Designing a minibinder against a Deinococcus inorganic diphosphatase

How can a small protein grip a surface crowded with charges? This site on an inorganic diphosphatase from Deinococcus offers acidic loops, several arginines and a few prolines and aromatic rings. Burying a charge costs it its surrounding water, so a binder must repay that loss through salt bridges, hydrogen bonds and close packing.

Target sequence: MHPEVVALVEWEKGTRKRFRFEGGQVVFYREDARPAPCNYGCIPALMNPADGAEVDVIWLDEPLPVGWAGPIEISGLLHLIDQDHKVLTGDLRNIQPVLDWFPPERGAQLRSRQHALDWLKSLTPAPPSHGSLQ

Starting binder sequence: QSNVTKEFLAFLESYAEQFEKLVEQAHDAAKKGDKEAFEALLNQLEDLLDSYTERARHFRDHGSEYFRKIIRIFYIAMLRVLKRLRRMRRLQ

The two are predicted to dock like this:
């Protein structure tokens, strides 16, 4: 695993139009009833066995455009009871709107950067054809 | 209260029936290769889970610890099925 992780924005903070990474491209997915509380996306190179999809990322920063891709600095982990944890980047002081957004049933809890790094080390890399970016 | 308990059981049954019907329809759409129908049904399932947790607030606030535990277990079970269906989408 590289010390730097490349992530891709799929859903821009403050918007309702949600996109997803599919086949090497970002395509429209659905319109959510609520605006995103954060920038939301994924790490194309890593699969989370809990949902069979790329590891999700939350940027606790200003809005980023859908399709933005680049290295991120990991700040922490959003731990969920269903094991579909989210990698956090950006300013952890902005976490509360994200915590409030998740259904209580998922038990969202903030965890340290070290927990995030340890968890990411435990994951199997995505197959080459799955995680390609242009 | 006994009235709240009856309401809670009816709530769970209603969502269980709706969820099972949508899942069955999604499997049928996948078998037929009807990608548009499949995606629409996944969207409906996501909306159903959102509706479930919004309405569950009443029972979380007015029910016992057992209500809250059951609400969580049922939500997570439905979410796992939805995630499995999403994976089928990726394998096409």
């Amino acid at each position: 695993m590289h010390p730097e992780v490349v992530a891709l924005v799929e859903w821009e903070k403050g918007t309702r139009k949600r996109f997803r990474f599919e086949g090497g491209q970002v395509v429209f997915y659905r319109e959510d009833a609520r605006p995103a509380p954060c920038n939301y996306g994924c790490i194309p190179a890593l699969m989370n066995p809990a949902d069979g999809a790329e590891v999700d990322v939350i940027w606790l920063d200003e809005p980023l455009p859908v399709g933005w891709a680049g290295p991120i600095e990991i700040s922490g982990l959003l731990h969920l009871i269903d094991q579909d944890h989210k990698v956090l980047t950006g300013d952890l002081r902005n976490i509360q709107p994200v915590l409030d957004w998740f259904p209580p049933e998922r038990g969202a809890q903030l965890r340290s950067r070290q927990h995030a790094l340890d968890w990411l080390k435990s994951l199997t890399p995505a197959p080459p054809s799955h995680g390609s970016l242009q | 209260q006994s009235n709240v308990t009856k309401e809670f059981l009816a709530f769970l049954e209603s969502y269980a029936e709706q969820f099972e019907k949508l899942v069955e329809q999604a499997h049928d759409a996948a078998k037929k290769g009807d990608k548009e129908a499949f995606e629409a049904l996944l969207n409906q399932l996501e909306d159903l889970l959102d509706s479930y947790t919004e309405r569950a607030r009443h029972f979380r606030d007015h029910g016992s610890e057992y209500f809250r535990k059951i609400i969580r277990i049922f939500y997570i079970a439905m979410l796992r099925v939805l995630k499995r269906l999403r994976r089928m989408r990726r394998l096409q």

The binder has 92 residues in three helices and meets the target mainly through helices 2 and 3. Every substitution is in the binder, and each mutant is made from and compared with the working design, the best one so far. All structures and outcomes are computed, with no laboratory measurement behind them.

1. Does changing arginine 60 to asparagine and arginine 86 to phenylalanine give the target a stronger partner than the starting design? Prediction: No, a much weaker one. Arg60, in helix 2, lies against the target's Pro104 and forms a salt bridge with Glu105, whereas the shorter, neutral asparagine offers only a hydrogen bond to Glu105. Binder Thr53 and Arg72 also lose hydrogen bonds to this target segment. Arg86, in helix 3, only grazes target Tyr29, and phenylalanine finds no lasting contact, so position 60 is the likelier cause.

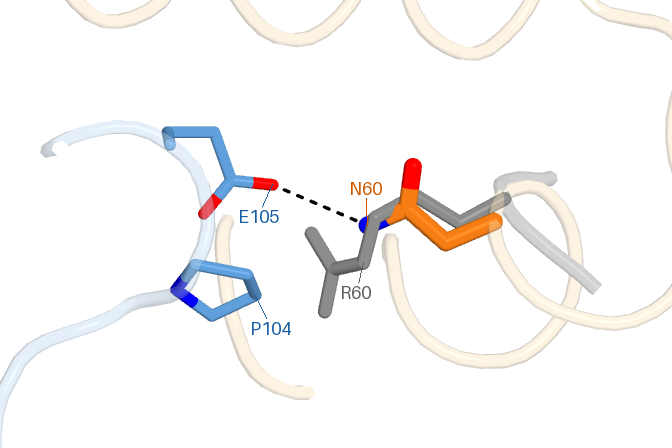
Arginine 60 to asparagine beside target Pro104 and Glu105, with the old side chain gray, the new one orange and target residues blue. In every panel, a dashed line is a polar contact in that particular model; the text follows the consensus of the predictions, so the two can differ.

2. Does changing tyrosine 75 to histidine and lysine 83 to glutamate favour or disfavour binding? Prediction: It strongly disfavours binding. Both positions are in helix 3. Tyr75 rests on the target's Pro103, Glu105 and Arg106, while Lys83 lies against Asp51 and pairs with Asp82 and Asp84. The mutant cannot be placed reliably on the target. A smaller ring and a negative charge among aspartates are both plausible liabilities.

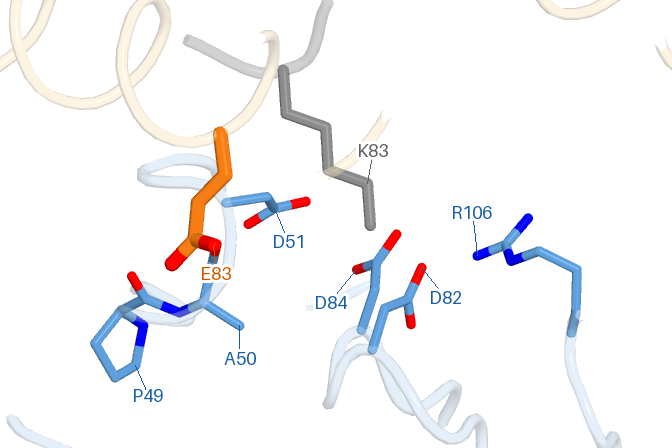
Lysine 83 to glutamate, with target Asp51, Asp82, Asp84 and Arg106.

3. Up, down or flat: how does tyrosine 75 to leucine with arginine 86 to glutamine affect binding? Prediction: Down, sharply. Leucine keeps the contact with target Pro103 but misses Glu105 and Arg106, and binder Thr53 and Arg72 lose contacts nearby. Gln86 skims target Tyr29 much as arginine does. This suggests that position 75 needs the reach and broad face of tyrosine, beyond simple hydrophobicity.

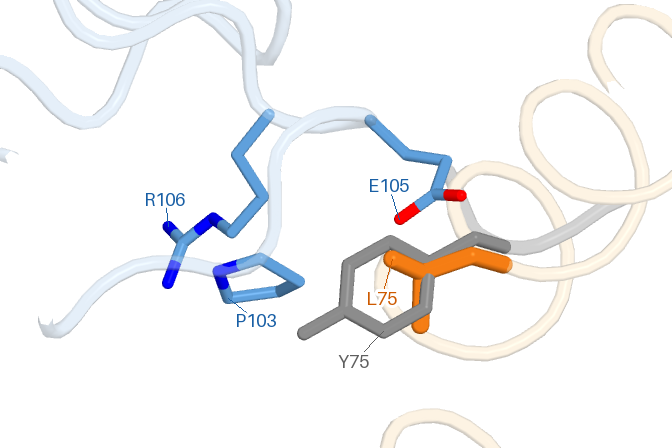
Tyrosine 75 to leucine, with target Pro103, Glu105 and Arg106.

4. True or false: would leucine 79 to asparagine with arginine 87 to phenylalanine cost the binder some of its binding? Prediction: True, much is lost. Leu79, in helix 3, fits against the target's Asp82 and Arg106, and asparagine trades that packing for a hydrogen bond to Asp82. Position 87 touches target Gly52 either way. Charged side chains have nonpolar stretches too, and covering them may be worth more here than a polar bond.

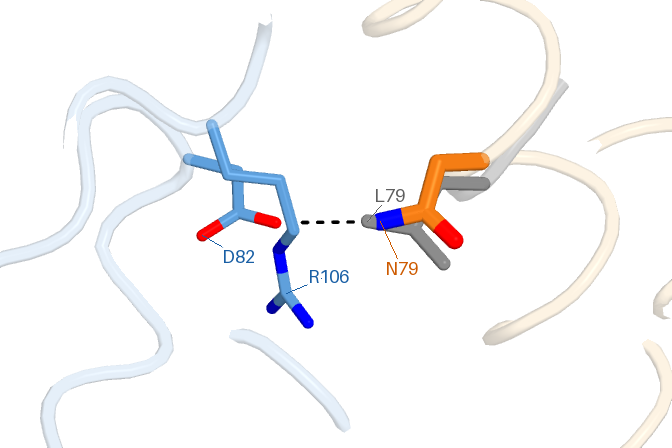
Leucine 79 to asparagine, with target Asp82 and Arg106.

5. Does aspartate 50 to glutamine with isoleucine 71 to valine give the target a stronger partner? Prediction: Yes, a stronger one. Asp50, in helix 2, has no lasting target contact, but the longer glutamine hydrogen-bonds to the target's Arg34. Val71, in helix 3, keeps isoleucine's packing against target Glu105, and binder Ile76 gains contact with target Ile81. Either substitution could be responsible, and both enter the working design.

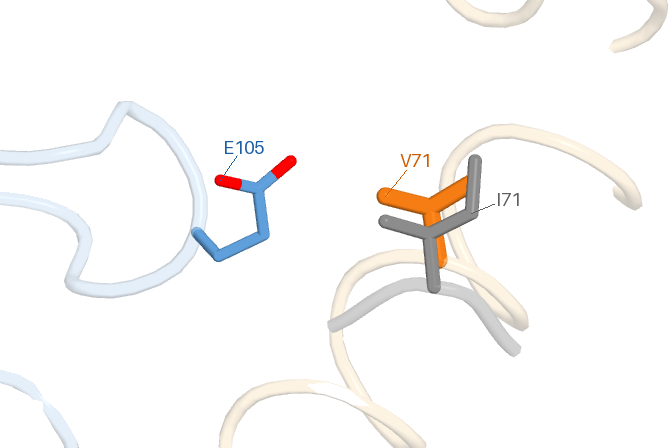
Isoleucine 71 to valine, with target Glu105.

6. Does leucine 79 to glutamine with arginine 90 to glutamate favour or disfavour binding? Prediction: It strongly disfavours binding. Like asparagine, Gln79 hydrogen-bonds to target Asp82 and gives up leucine's packing. Reversing the charge at 90, late in helix 3, removes a salt bridge with target Glu54 and leaves only glancing contacts. Binder Lys83 also packs less against target Asp84. A hydrogen bond gained between binder Glu46 and target Tyr29 evidently does not compensate.

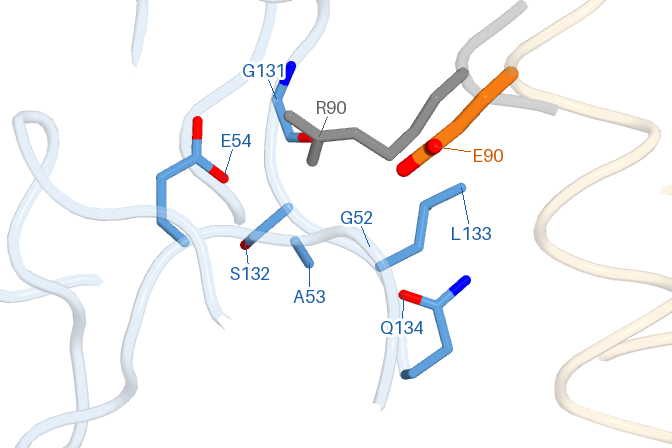
Arginine 90 to glutamate, with target Gly52, Ala53, Glu54 and Gly131 through Gln134.

7. Up, down or flat: how does glutamate 46 to lysine with leucine 79 to lysine affect binding? Prediction: Down, steeply. Glu46, in helix 2, forms a salt bridge with the target's Arg30, and Leu79 lies against the target's Arg106. No dependable arrangement of the complex emerges for the mutant. Each lysine would bring a positive charge close to an arginine, so either might be disruptive.

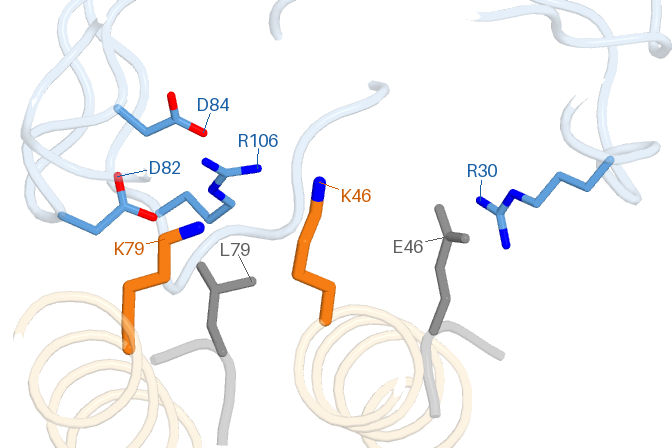
Leucine 79 to lysine and glutamate 46 to lysine, with target Arg30, Asp82, Asp84 and Arg106.

8. True or false: would tyrosine 75 to isoleucine with leucine 91 to isoleucine cost binding? Prediction: True, the loss is large. The mutant's position on the target is uncertain, so its contacts cannot be read. Leu91, at the end of helix 3, touches only target Leu133, whereas Tyr75 spans Pro103, Glu105 and Arg106. Given the results with histidine and leucine, removing tyrosine is the likelier explanation.

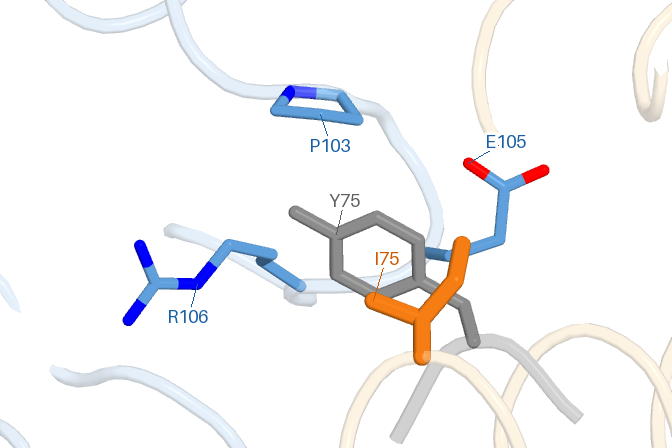
Tyrosine 75 to isoleucine, with target Pro103, Glu105 and Arg106.

9. Does lysine 83 to arginine with arginine 89 to glutamate give the target a stronger partner? Prediction: No, a far weaker one. Arg83 keeps the salt bridges to target Asp82 and Asp84. Arg89, in helix 3, lies against target Arg20 despite their like charges, and glutamate replaces that contact with a salt bridge. Binder Arg86 now sits near Arg20, which may be unfavourable, but the contacts do not explain so large a drop.

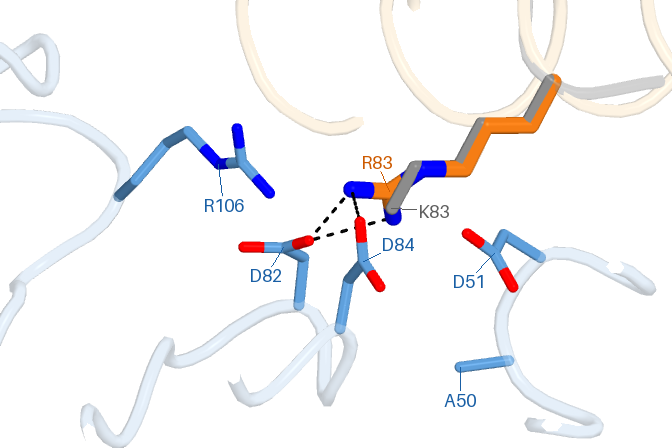
Lysine 83 to arginine, with target Asp51, Asp82, Asp84 and Arg106.

10. Does asparagine 43 to tyrosine with arginine 87 to histidine favour or disfavour binding? Prediction: It disfavours binding. Asn43, in helix 2, packs against target Arg30 and makes a backbone hydrogen bond to it, while tyrosine keeps only the packing. His87 hardly reaches the target's Asp51 and Gly52, which arginine contacts. The bulk of tyrosine or the loss of a long positive side chain near an aspartate could account for the decline.

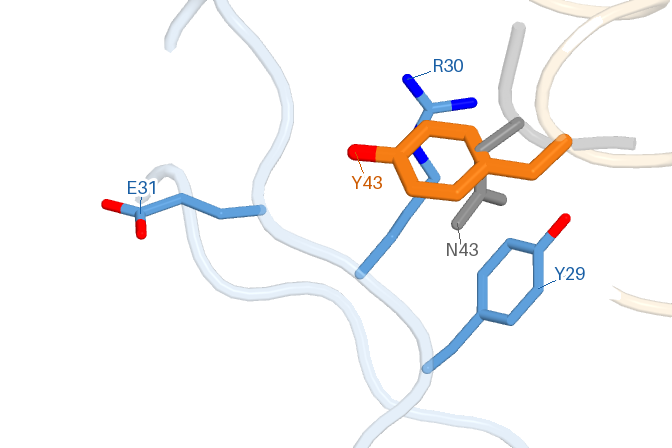
Asparagine 43 to tyrosine, with target Tyr29, Arg30 and Glu31.

11. Up, down or flat: how does glutamate 46 to tryptophan with threonine 53 to asparagine affect binding? Prediction: Down, by a wide margin. The model gives no trustworthy placement for this mutant. Tryptophan cannot reproduce the salt bridge from Glu46 to target Arg30. Thr53, also in helix 2, both touches target Pro103 and hydrogen-bonds to Glu105, a combination that may depend on its compact, branched shape.

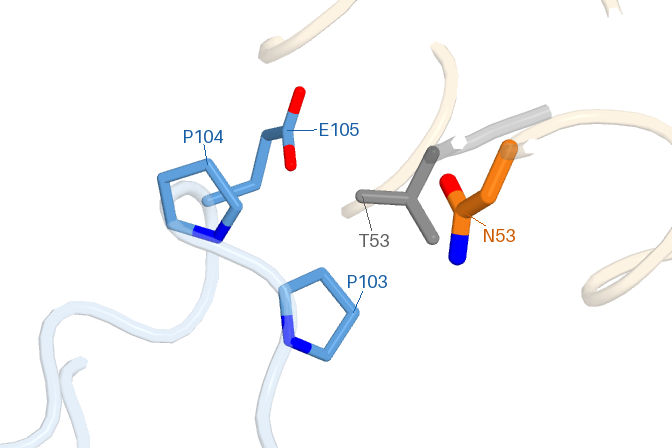
Threonine 53 to asparagine, with target Pro103, Pro104 and Glu105.

12. True or false: would glutamate 39 to aspartate with leucine 91 to isoleucine cost binding? Prediction: False; binding is about the same. Although shorter, Asp39 in helix 2 keeps the salt bridge with target Arg20. Ile91 loses contact with target Leu133, while binder Arg89 gains a salt bridge with target Glu22. Tolerance of Ile91 here further implicates position 75 in mutant 8. The working design is unchanged.

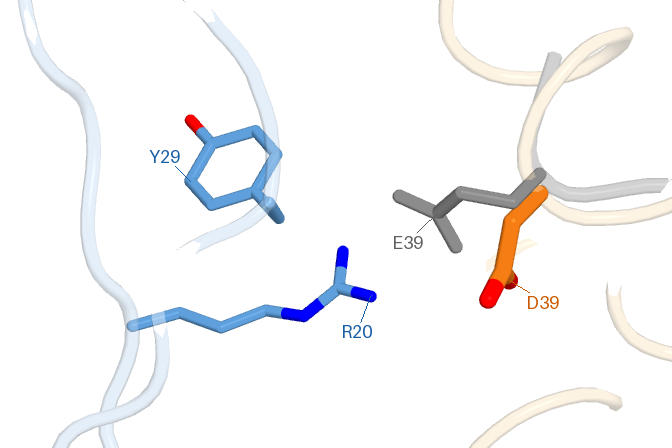
Glutamate 39 to aspartate, with target Arg20 and Tyr29.

13. Does aspartate 47 to arginine with leucine 91 to lysine give the target a stronger partner? Prediction: No, a much weaker one. Asp47, in helix 2, pairs with target Arg30, but arginine finds no stable partner. Binder Asn43 also loses hold of Arg30, and binder Gln50 of target Arg34. Lys91 leaves target Leu133, a contact that seemed dispensable in mutant 12, so the charge reversal at 47 is the stronger suspect.

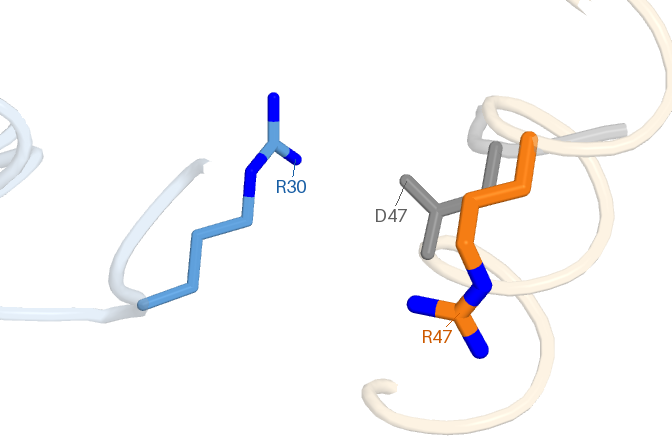
Aspartate 47 to arginine, with target Arg30.

14. Does asparagine 43 to glutamine with valine 71 to serine favour or disfavour binding? Prediction: It strongly disfavours binding. Gln43 still lies against target Arg30 but lacks the backbone hydrogen bond. Small, polar Ser71 only brushes target Glu105, where valine and isoleucine both pack. Binder Gln50 loses its bond to target Arg34, and binder Ile76 shifts from target Ile81 to Asp82. Position 71 may need nonpolar bulk, though its effect is not isolated.

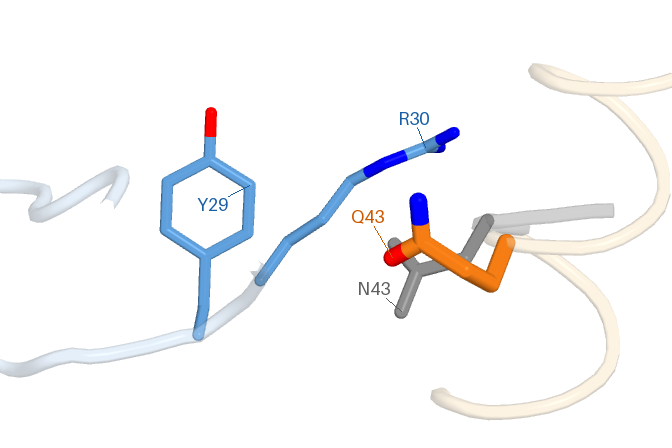
Asparagine 43 to glutamine, with target Tyr29 and Arg30.

15. Up, down or flat: how does glutamine 50 to glutamate with arginine 89 to glutamate affect binding? Prediction: Down, heavily. Glu50 loses the hydrogen bond to target Arg34 and sits near target Asp32, which should repel it. Binder Ile76 leaves target Ile81. Glu89 again pairs with target Arg20, and binder Arg86 again approaches that arginine. Glu89 has now accompanied a large drop twice, a caution against judging by salt bridges alone.

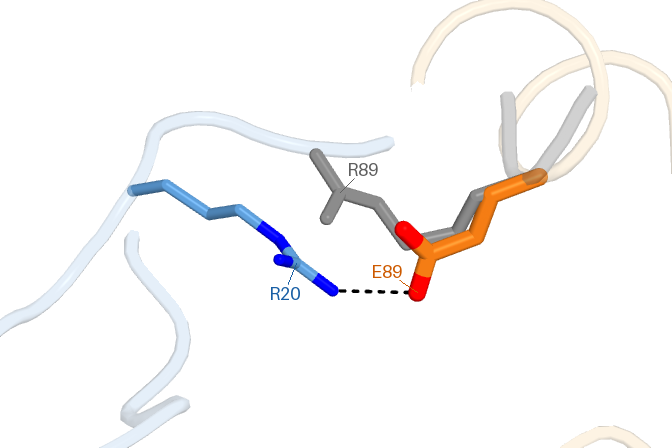
Arginine 89 to glutamate, with target Arg20.

16. True or false: would glutamate 39 to glutamine with glutamine 50 to valine cost binding? Prediction: False; binding is retained. Gln39 leaves target Arg20 to pack against Tyr29 and hydrogen-bond to its backbone, while Val50 makes no lasting contact. Binder Glu46 exchanges its salt bridge with target Arg30 for packing on Arg30 and Tyr29 and a hydrogen bond to Tyr29. Binder Asn43 and Arg89 lose some packing. Gains and losses appear to balance, and the working design stands.

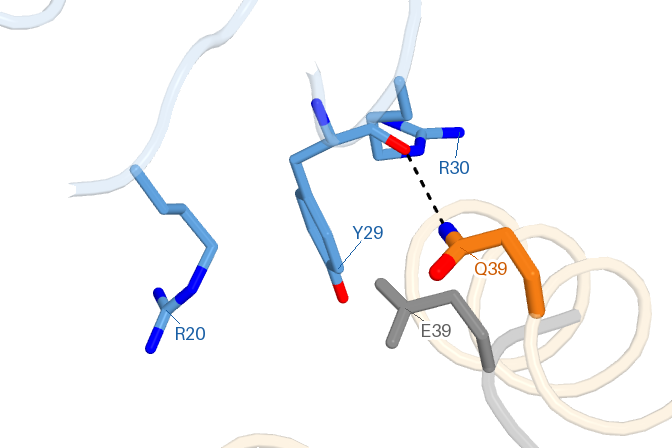
Glutamate 39 to glutamine, with target Arg20, Tyr29 and Arg30.

17. Does asparagine 43 to isoleucine with arginine 72 to glutamine give the target a stronger partner? Prediction: Yes, a stronger one. Ile43 packs against target Arg30 without the backbone hydrogen bond, so losing that bond need not explain mutants 10 and 14. Gln72, in helix 3, keeps arginine's packing on target Ile81 and Glu105 and its bond to the Glu105 backbone, but drops the bond to Pro104. The contacts show no obvious gain, although a compact nonpolar group may suit the stem of Arg30. Both substitutions join the working design.

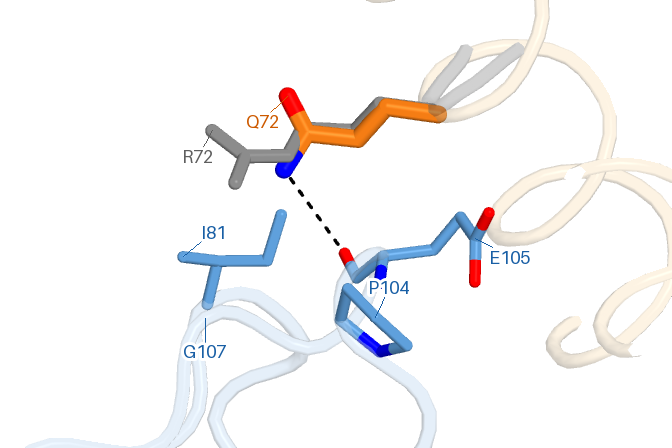
Arginine 72 to glutamine, with target Ile81, Pro104, Glu105 and Gly107.

18. Does leucine 9 to isoleucine with lysine 31 to arginine favour or disfavour binding? Prediction: It does neither. Both positions lie in helix 1 and have no lasting target contact before or after. Each substitution preserves the side chain's chemical character, so little change is reasonable. Neither is kept.

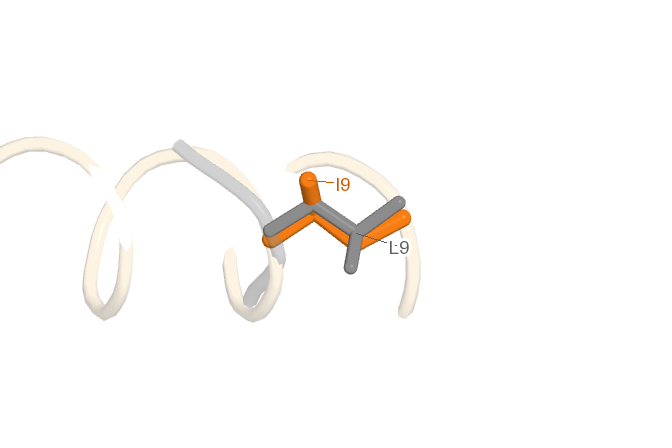
Leucine 9 to isoleucine, with no target residue near enough to draw.

19. Up, down or flat: how does glutamine 1 to leucine with arginine 87 to lysine affect binding? Prediction: Flat. Position 1, at the binder's tip, engages the target in neither form. In the working design Arg87 only skims the target loop from Pro49 to Gly52, and lysine settles against Asp51 and Gly52. The positive charge is conserved, and the closer contact brings no clear benefit. Neither substitution is kept.

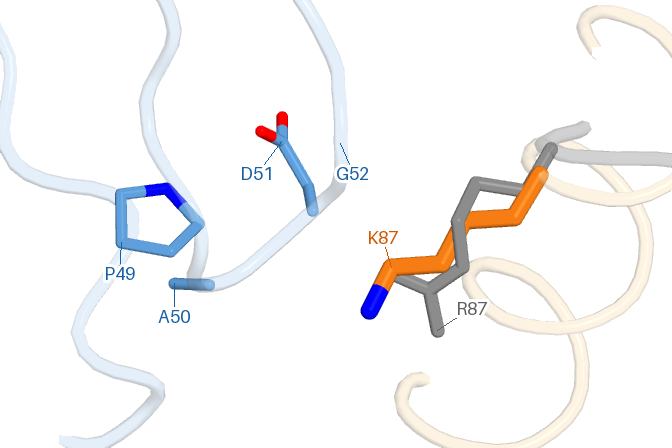
Arginine 87 to lysine, with target Pro49, Ala50, Asp51 and Gly52.

The best design overall is mutant 17, which carries asparagine 43 to isoleucine, aspartate 50 to glutamine, isoleucine 71 to valine and arginine 72 to glutamine. It is predicted to bind far better than the starting design, and its interface is modelled with confidence.

Final binder sequence: QSNVTKEFLAFLESYAEQFEKLVEQAHDAAKKGDKEAFEALLIQLEDLLQSYTERARHFRDHGSEYFRKIVQIFYIAMLRVLKRLRRMRRLQ

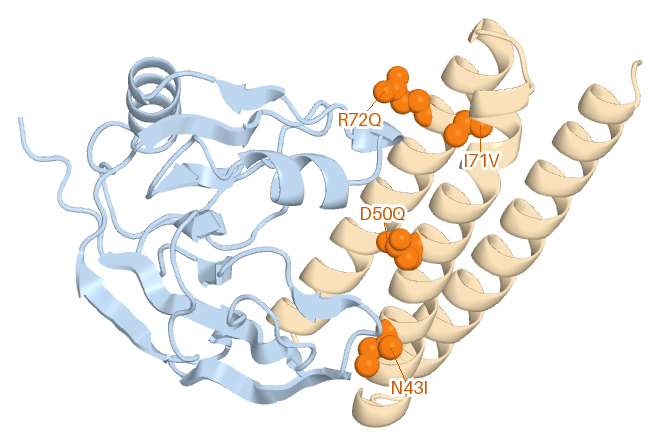
The whole final complex, with the target pale blue, the binder pale orange and the side chains that differ from the start shown as orange spheres.

What does this target want from a binder? Because substitutions came in pairs, each preference is an inference. Around the target's Pro103 to Arg106, the predictions favour close packing: the tyrosine ring at binder position 75, leucine at 79 and a branched nonpolar residue at 71. Thr53, Arg60 and Gln72 supply polar bonds to target Glu105.

Elsewhere the predictions mostly favour complementary charges. Binder Glu46 and Asp47 face target Arg30, with Ile43 packed alongside, while binder Lys83 and Arg90 meet the target's Asp82, Asp84 and Glu54. Position 50 does well with a neutral side chain, such as glutamine reaching target Arg34. Positions 39 and 91 allow some variation, and lysine can stand in for arginine at 87.

The predictions argue against smaller residues at 75, polar ones at 71 or 79, and charge reversals at 46, 47, 83 or 90. They also disfavour glutamate at 89, even though it forms a salt bridge with target Arg20.